# Substitutions in a minibinder against a DJ-1/PfpI domain-containing protein

The target was a DJ-1/PfpI domain-containing protein.

Target sequence: MATAHVYLAPGFEEVEFVSIVDVLRRGGVFVSTIALDDELAVEGAHGIVIRADLPFSAVDGELADAIVLPGGGPGTQALAASAGLADRLRVHLAAGRRLAAVCAAPTVLARAGVLDGKAATCFPGCEPVLAEHGATVSTYQVVTDGLVTTSRAAGTSGLFALEVLRLLAGDARALEVGRAMLYL

Starting binder sequence: MSENTKLVNVILNVETDGVREVSLVQIEIDVDDIEQSLEDARKALAEELGVSPDSVSLPSPEQIREQLQ

A model of the two together, with the target as the first chain:
């Protein structure tokens, strides 16, 4: 059974976060939602409060099969301010684990130094940050290059989550979920 | 257009040099000739995207049949 750590930052984009968690769980992935500190009740960019499963420190030293970062303007700033998260991203990649981010959150991957030499996408306007950190910028809805998957916005988060599910659980499972949710 | 044409949401995959770029797109399927509809759509999408048709993947006819039932 594949595992995923999905980070829940103050100011997160609600559609992106929920789409990621809901799709992956429908696909049988064991998802833990991780707050950035000890406060588990986290308010999104549009006022929806979600309780994370675990505080940040609860997964110290643990490796998931994937780390997944939802965006949101304030949410991305909070993720970027976490040196601990940047270290986890690098440790996961070095261990052959997957990294995924949507909307502005690919800039967190870029700043952590994990996009150098990779094709990636992001929310419109964020591309210079990716290019400055060595990425080849794409405008497709979802881009997977090696162990890294990136996507553009709340409106692409369903397809983004299905691509992450495909990588963790296989094509057949991802297609089944996509049809059941009427994405397909 | 055929009287038996449906609009179908599909995952378009363009893969080059190990990079997978995908989009969710809507294509027209003639339910009486799914194979030809997919081939027409693949060529049209490749032209629109400015890529080789060989780089473009759409679902198989069987996957489309499953989606249409």
């Amino acid at each position: 059974m594949a595992t995923a750590h999905v980070y829940l930052a103050p100011g997160f984009e609600e559609v992106e976060f929920v789409s990621i968690v809901d799709v992956l769980r429908r696909g049988g992935v064991f998802v833990s939602t991780i707050a950035l500190d000890d406060e588990l009740a986290v308010e999104g960019a549009h006022g929806i409060v979600i309780r994370a499963d675990l505080p940040f420190s609860a997964v110290d030293g643990e490796l998931a099969d994937a780390i997944v970062l939802p965006g949101g303007g304030p949410g991305t700033q909070a993720l970027a301010a976490s040196a601990g998260l940047a270290d986890r991203l690098r440790v996961h990649l070095a261990a052959g684990r997957r990294l995924a981010a949507v909307c502005a959150a690919p800039t967190v991957l870029a700043r952590a130094g994990v996009l150098d030499g990779k094709a990636a996408t992001c929310f419109p306007g964020c591309e210079p940050v990716l290019a400055e950190h060595g990425a080849t910028v794409s405008t497709y809805q979802v881009v997977t290059d090696g162990l890294v998957t990136t996507s553009r916005a709340a409106g692409t988060s369903g397809l983004f989550a299905l691509e992450v599910l495909r990588l963790l659980a296989g094509d057949a499972r991802a297609l089944e979920v996509g049809r059941a949710m009427l994405y397909l | 257009m055929s009287e038996n044409t449906k609009l179908v949401n599909v995952i378009l995959n363009v893969e080059t040099d190990g990079v997978r770029e995908v989009s969710l797109v809507q294509i027209e399927i003639d339910v009486d000739d799914i194979e030809q509809s997919l081939e027409d759509a693949r060529k049209a999408l490749a032209e629109e995207l400015g890529v080789s048709p060989d780089s473009v993947s759409l679902p198989s006819p069987e996957q489309i049949r499953e989606q249409l039932q």

None of these binders was made or assayed, and all structures and binding outcomes are predictions.

Candidate 1. Against the target, the I11→M form was predicted to perform on a par with the incumbent, here the starting design. On the binder's first strand, methionine lay against target L159 and L184 as isoleucine had, although binder V22 lost contact with target V142. This nonpolar patch appeared to accept either hydrophobic side chain, and I11 stayed.

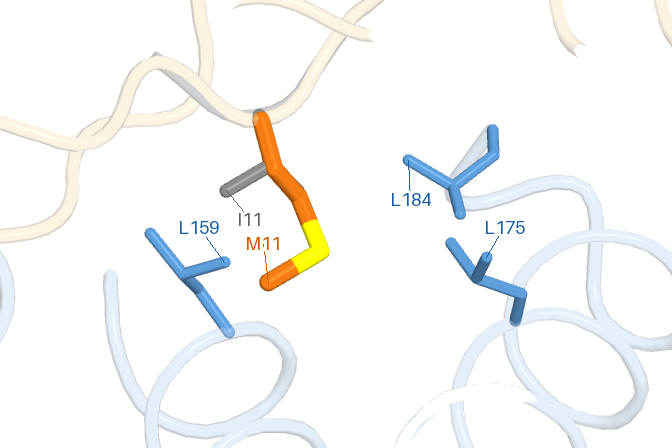
Binder I11→M, with the old side chain in gray, the new one in orange, and target L159, L175 and L184 in blue. In every panel, a dashed line is a polar contact in that particular model; a bond that most other predictions lack is treated as absent in the text.

Candidate 2. Versus the incumbent, R20→K was predicted to bind worse. On the binder's second strand, arginine made a backbone hydrogen bond with target T144 and a salt bridge with target E163, while resting against both E163 and the like-charged target R166. Lysine kept all of this except the packing against E163. A positive charge alone seemed insufficient to replace arginine, which was retained.

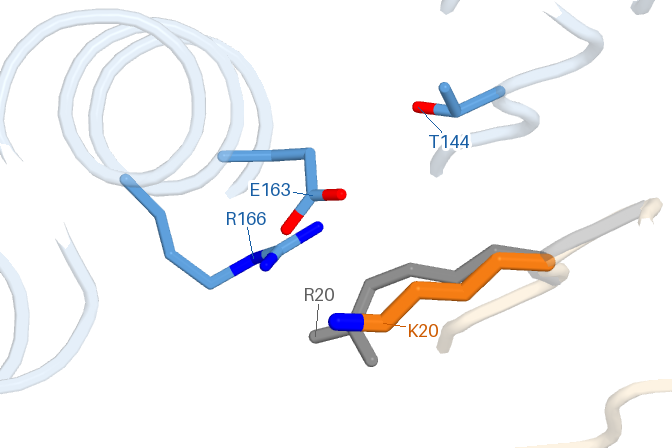
Binder R20→K beside target T144, E163 and R166.

Candidate 3. Were the binder to take on Q67→W, the predicted result would be essentially no change in binding. Glutamine, on the second helix, touched target R179 and L184. Tryptophan exchanged L184 for target L175 and added a backbone hydrogen bond to R179, while binder N9 and L49 reached target L184 and Y140, respectively. These contacts brought no evident net benefit, and Q67 stayed.

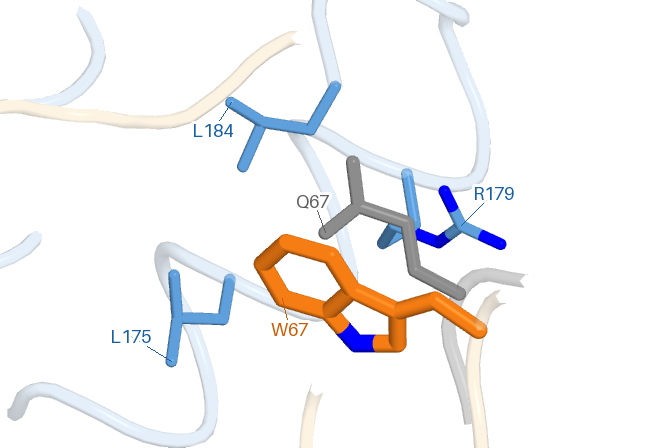
Binder Q67→W beside target L175, R179 and L184.

Candidate 4. For the L24→Y variant, binding was expected to match the incumbent's. This second-strand position kept its backbone hydrogen bond to target Q141, and tyrosine also reached target L159 and hydrogen-bonded to the backbone of target Y183. Binder S23 gained a bond to the Q141 backbone, but binder V22 came away from target V142. The gains and loss may have cancelled, and the substitution was dropped.

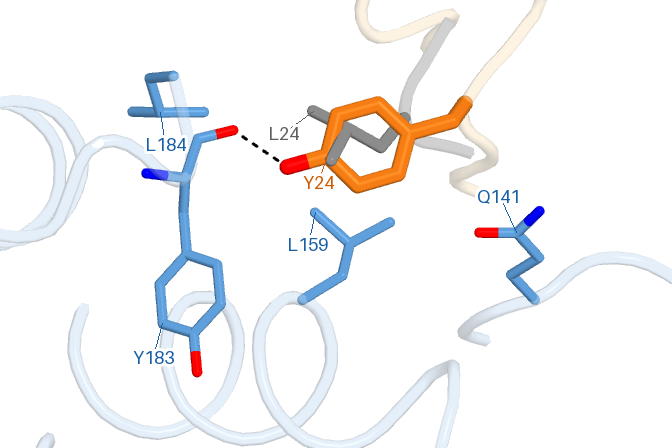
Binder L24→Y with target Q141, L159, Y183 and L184.

Candidate 5. Our calculations indicated that R20→M/E21→Q/Q67→E disfavored complex formation relative to the incumbent. Methionine kept the backbone bond to target T144 but lost the salt bridge and packing at target E163 and R166. Next along the strand, Q21 preserved glutamate's contacts with target S138, Y140 and V143. Binder E67 held target L184 but released target R179, which binder E66 now touched. The missing salt bridge was a plausible cause, though this candidate could not separate the substitutions. None was kept.

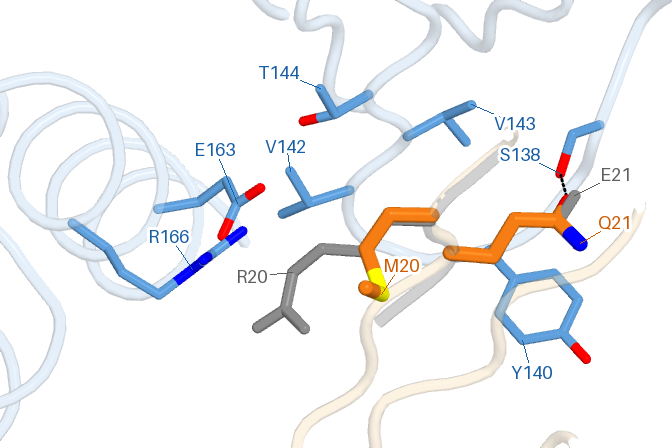
Binder R20→M/E21→Q with target S138, Y140, V143, T144, E163 and R166.

Candidate 6. The E21→I form performed worse against the target than the incumbent in the model. Glutamate had hydrogen-bonded to target S138 and lain along target Y140 and V143, whereas isoleucine retained only Y140. Binder V14 also lost Y140, and binder V22 lost its backbone bond with target Q141 and its packing against target V142, while gaining target E163. A side chain branched close to the backbone may have disturbed the pairing of binder and target strands. E21 stayed.

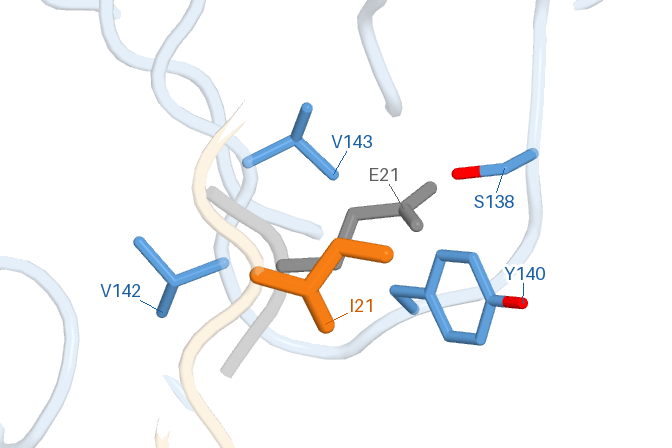
Binder E21→I beside target S138, Y140, V142 and V143.

Candidate 7. Compared with the incumbent, E21→M/L24→Q/Q67→Y was predicted to bind about equally well. Methionine lost the hydrogen bond to target S138 but, unlike isoleucine, covered both target Y140 and V143. Binder Q24 kept the backbone bond to target Q141, and Y67 made no lasting contact. Elsewhere, binder S23 bonded to the Q141 backbone, binder L49 met Y140, and binder V22 left target L159. Reach at position 21 may have mattered more than charge, although compensation by the other substitutions was possible. The incumbent stood.

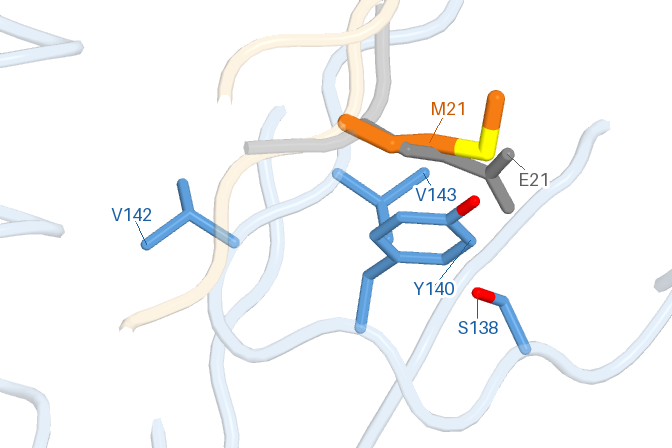
Binder E21→M beside target S138, Y140, V142 and V143.

Candidate 8. With V19→T in the binder, the computed result was a loss of binding. Valine, on the second strand, sat against target A119 and D145. The similarly sized threonine only grazed these and target V143 and T144. Binder V22 lost target V142, while binder L49 gained target Y140. Replacing a methyl with a hydroxyl probably loosened a small nonpolar contact, and V19 was retained.

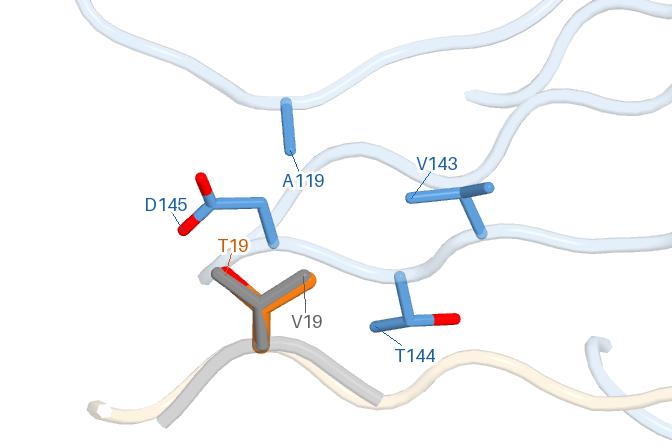
Binder V19→T with target A119, V143, T144 and D145.

Candidate 9. For E15→T/E66→K, binding was expected to be stronger than the incumbent's. Position 15, on the first strand, had no persistent target contact in either form. On the second helix, E66 had only brushed target R179, whereas lysine packed against it despite their like charges. Binder Q63 gained a hydrogen bond to R179, and binder S23 lost its packing against target Q141. The helix may have settled more favorably, but neither substitution could be credited alone. This candidate became the incumbent.

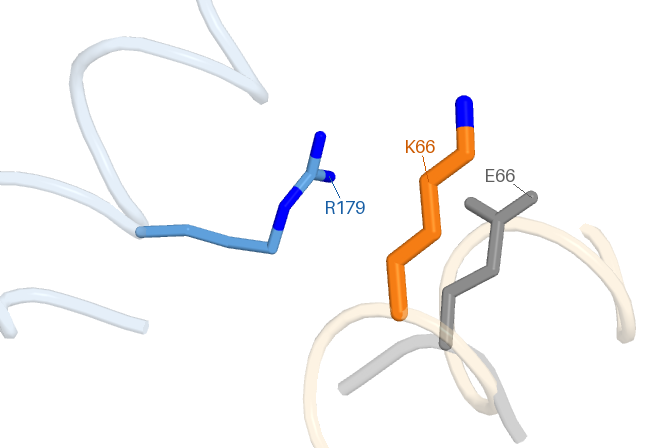
Binder E66→K beside target R179.

Candidate 10. The calculations indicated that R20→M strongly disfavored complex formation compared with the new incumbent. Methionine preserved the backbone bond with target T144 and contact with target R166, but neither packed against target E163 nor formed a salt bridge with it. Isolated here, the substitution suggested that an uncharged side chain was poorly suited to this charged pair. R20 stayed.

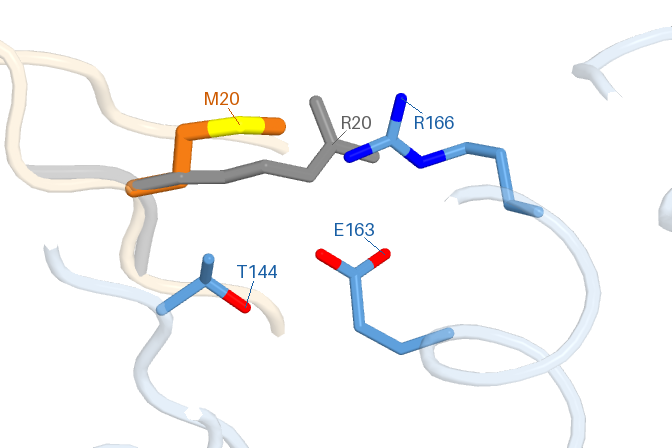
Binder R20→M beside target T144, E163 and R166.

Candidate 11. Against the target, the S23→Q form was predicted to outperform the incumbent. Serine, on the second strand, had only skimmed target Y140, Q141 and L159. Glutamine lay against Y140 and Q141 and hydrogen-bonded to the Q141 backbone. Its extra length probably supplied packing surface while bringing an amide within bonding distance. The substitution was carried forward alongside T15 and K66.

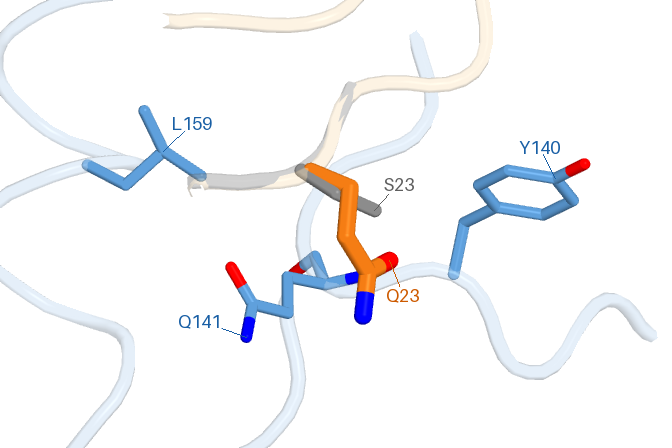
Binder S23→Q with target Y140, Q141 and L159.

Candidate 12. Versus the incumbent, G18→S/Q23→S bound far worse in the model. Loop position 18 made only glancing contact with target T144 in either form. Serine at 23 still touched target Q141 but lost the bond to its backbone and the packing against target Y140. Undoing the preceding gain probably explained part of the drop, and losing a flexible loop glycine may have added to it. Both substitutions were discarded.

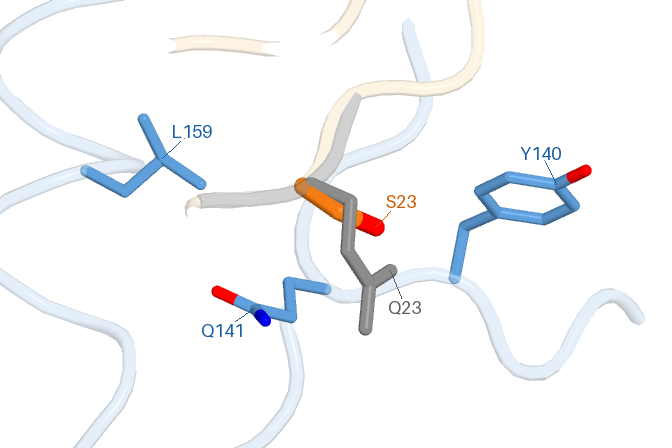
Binder Q23→S with target Y140, Q141 and L159.

Candidate 13. Were the binder to adopt L49→K/Q63→S, the predicted result would be weaker binding. On the first helix, lysine rested against target Y140, which leucine had scarcely reached. On the second, serine gave up glutamine's packing against target L175 and its hydrogen bond to target R179. Binder Q23 also lost its bond to the target Q141 backbone. Serine may have been too short, but its effect was not isolated. The incumbent stood.

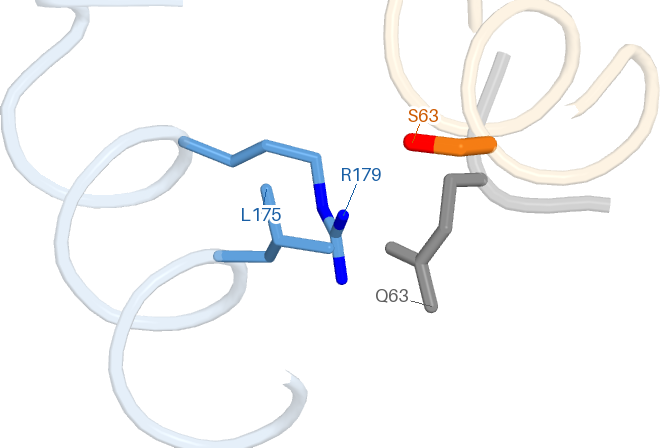
Binder Q63→S beside target L175 and R179.

Candidate 14. For the V22→G/Q67→M variant, binding was expected to be weaker than the incumbent's. Glycine kept the second strand's backbone bonds with target Q141 and V142 but had no side chain to lay against V142 and target L159. Methionine reproduced glutamine's contacts with target R179 and L184. Binder R20 lost its packing against target E163, and binder Q23 and Q63 lost their hydrogen bonds to the target. The space left by valine seemed the likelier cause, though it was not examined alone. Neither substitution was kept.

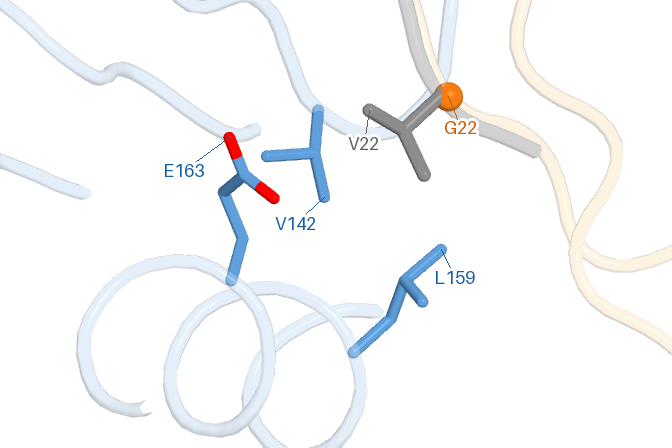
Binder V22→G with target V142, L159 and E163.

Candidate 15. Our calculations indicated that Q23→M/K66→E made complex formation less favorable than for the incumbent. Methionine still covered target Y140 and Q141 but lacked the amide that had bonded to the Q141 backbone. Glutamate at 66 hardly reached target R179, and binder Q63 lost its hydrogen bond to that arginine. Either substitution could have contributed, and both were set aside.

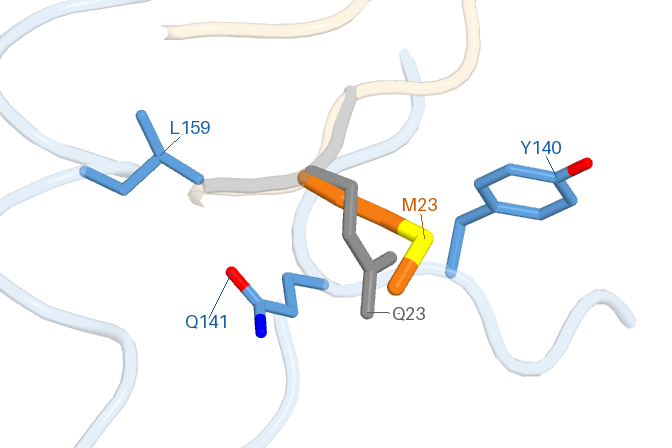
Binder Q23→M with target Y140, Q141 and L159.

Candidate 16. The R20→E form was modelled as performing about as well as the incumbent. The backbone bond with target T144 persisted, while the salt bridge switched from target E163 to target R166, leaving E163 as the nearby like charge. Binder N9 and V22 gained target L184 and E163, respectively, and binder Q23 lost its bond to target Q141. The reversal was probably tolerated because the target offered a partner for either charge. R20 stayed.

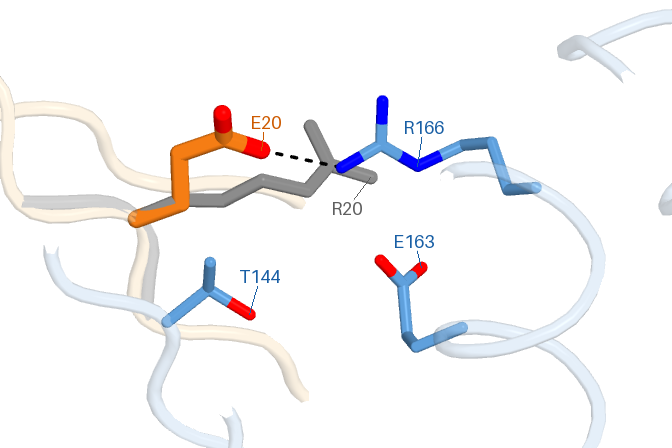
Binder R20→E beside target T144, E163 and R166.

Candidate 17. Relative to the incumbent, N13→A/I64→M/K66→E was predicted to bind better. Neither position 13 on the first strand nor 64 on the second helix held a stable target contact before or after. Glutamate at 66 replaced a like-charge contact with a salt bridge to target R179, although binder Q63 lost its hydrogen bond there. E66 had not formed this bridge in the starting design or candidate 15, so the accompanying substitutions may have helped position it. The contacts did not show how. All three were carried forward.

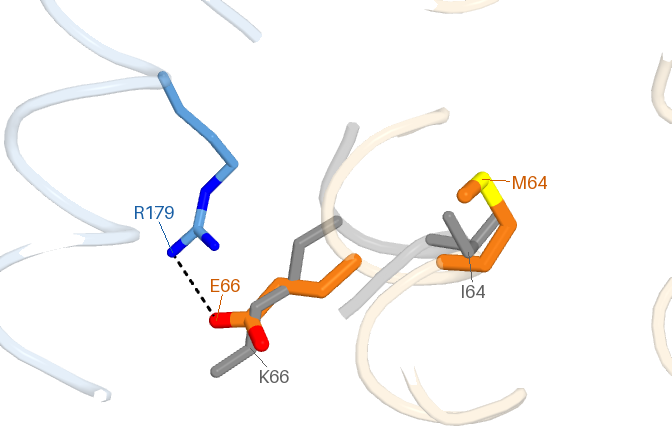
Binder K66→E/I64→M with target R179.

Candidate 18. On introducing V22→W, the computed result was a large loss of binding relative to the incumbent. Tryptophan kept valine's backbone bonds and its packing against target V142 and L159, and added packing and a hydrogen bond with target E163. However, binder I11 lost L159 and binder Q67 lost target R179, while binder Q63 gained a backbone bond to R179. The bulky ring probably crowded neighboring parts of the interface, and V22 was retained.

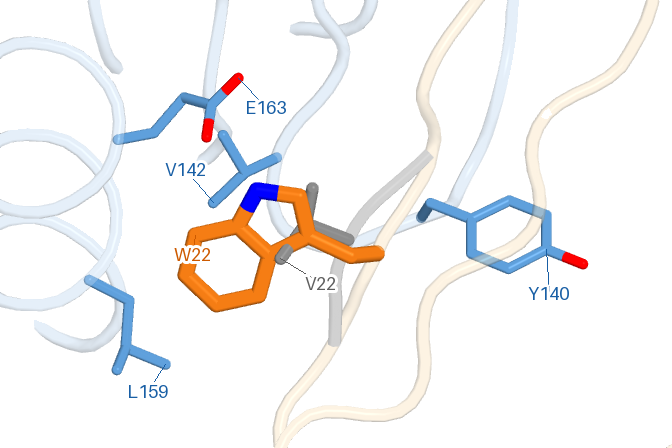
Binder V22→W with target Y140, V142, L159 and E163.

Candidate 17 was the best design overall. It differed from the start by N13→A/E15→T/S23→Q/I64→M, position 66 having returned to glutamate. It was predicted to bind far better than the starting design, and its interface was modelled with confidence.

Final binder sequence: MSENTKLVNVILAVTTDGVREVQLVQIEIDVDDIEQSLEDARKALAEELGVSPDSVSLPSPEQMREQLQ

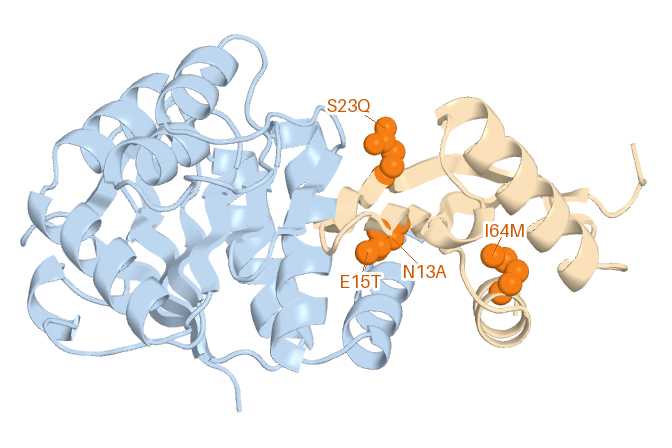
The whole final complex, with the target in pale blue, the binder in pale orange, and side chains that differ from the start as orange spheres.

The predictions favored a binder whose second strand paired with target Q141, V142 and T144 through backbone hydrogen bonds at positions 20, 22 and 24. Along that strand, they preferred compact, nonpolar valines at 19 and 22, and arginine or glutamate at 20 facing target E163 and R166. Position 21 appeared to need an extended side chain spanning target Y140 and V143, and 23 did best with glutamine, which could both pack and bond to the Q141 backbone. Around the strand, the favored design placed a hydrophobic residue at 11 against target L159 and L184, V14 against Y140, and Q63, E66 and Q67 across target L175, R179 and L184. Support for the choices at 63 and 66 came only from combined substitutions.

The predictions argued against threonine at 19, lysine and especially methionine at 20, isoleucine at 21, tryptophan at 22 and serine at 23. Less certainly, they disfavored glycine at 22 and serine at 18 or 63. Aromatic side chains at 24 and 67 brought no predicted advantage, even where they made new contacts.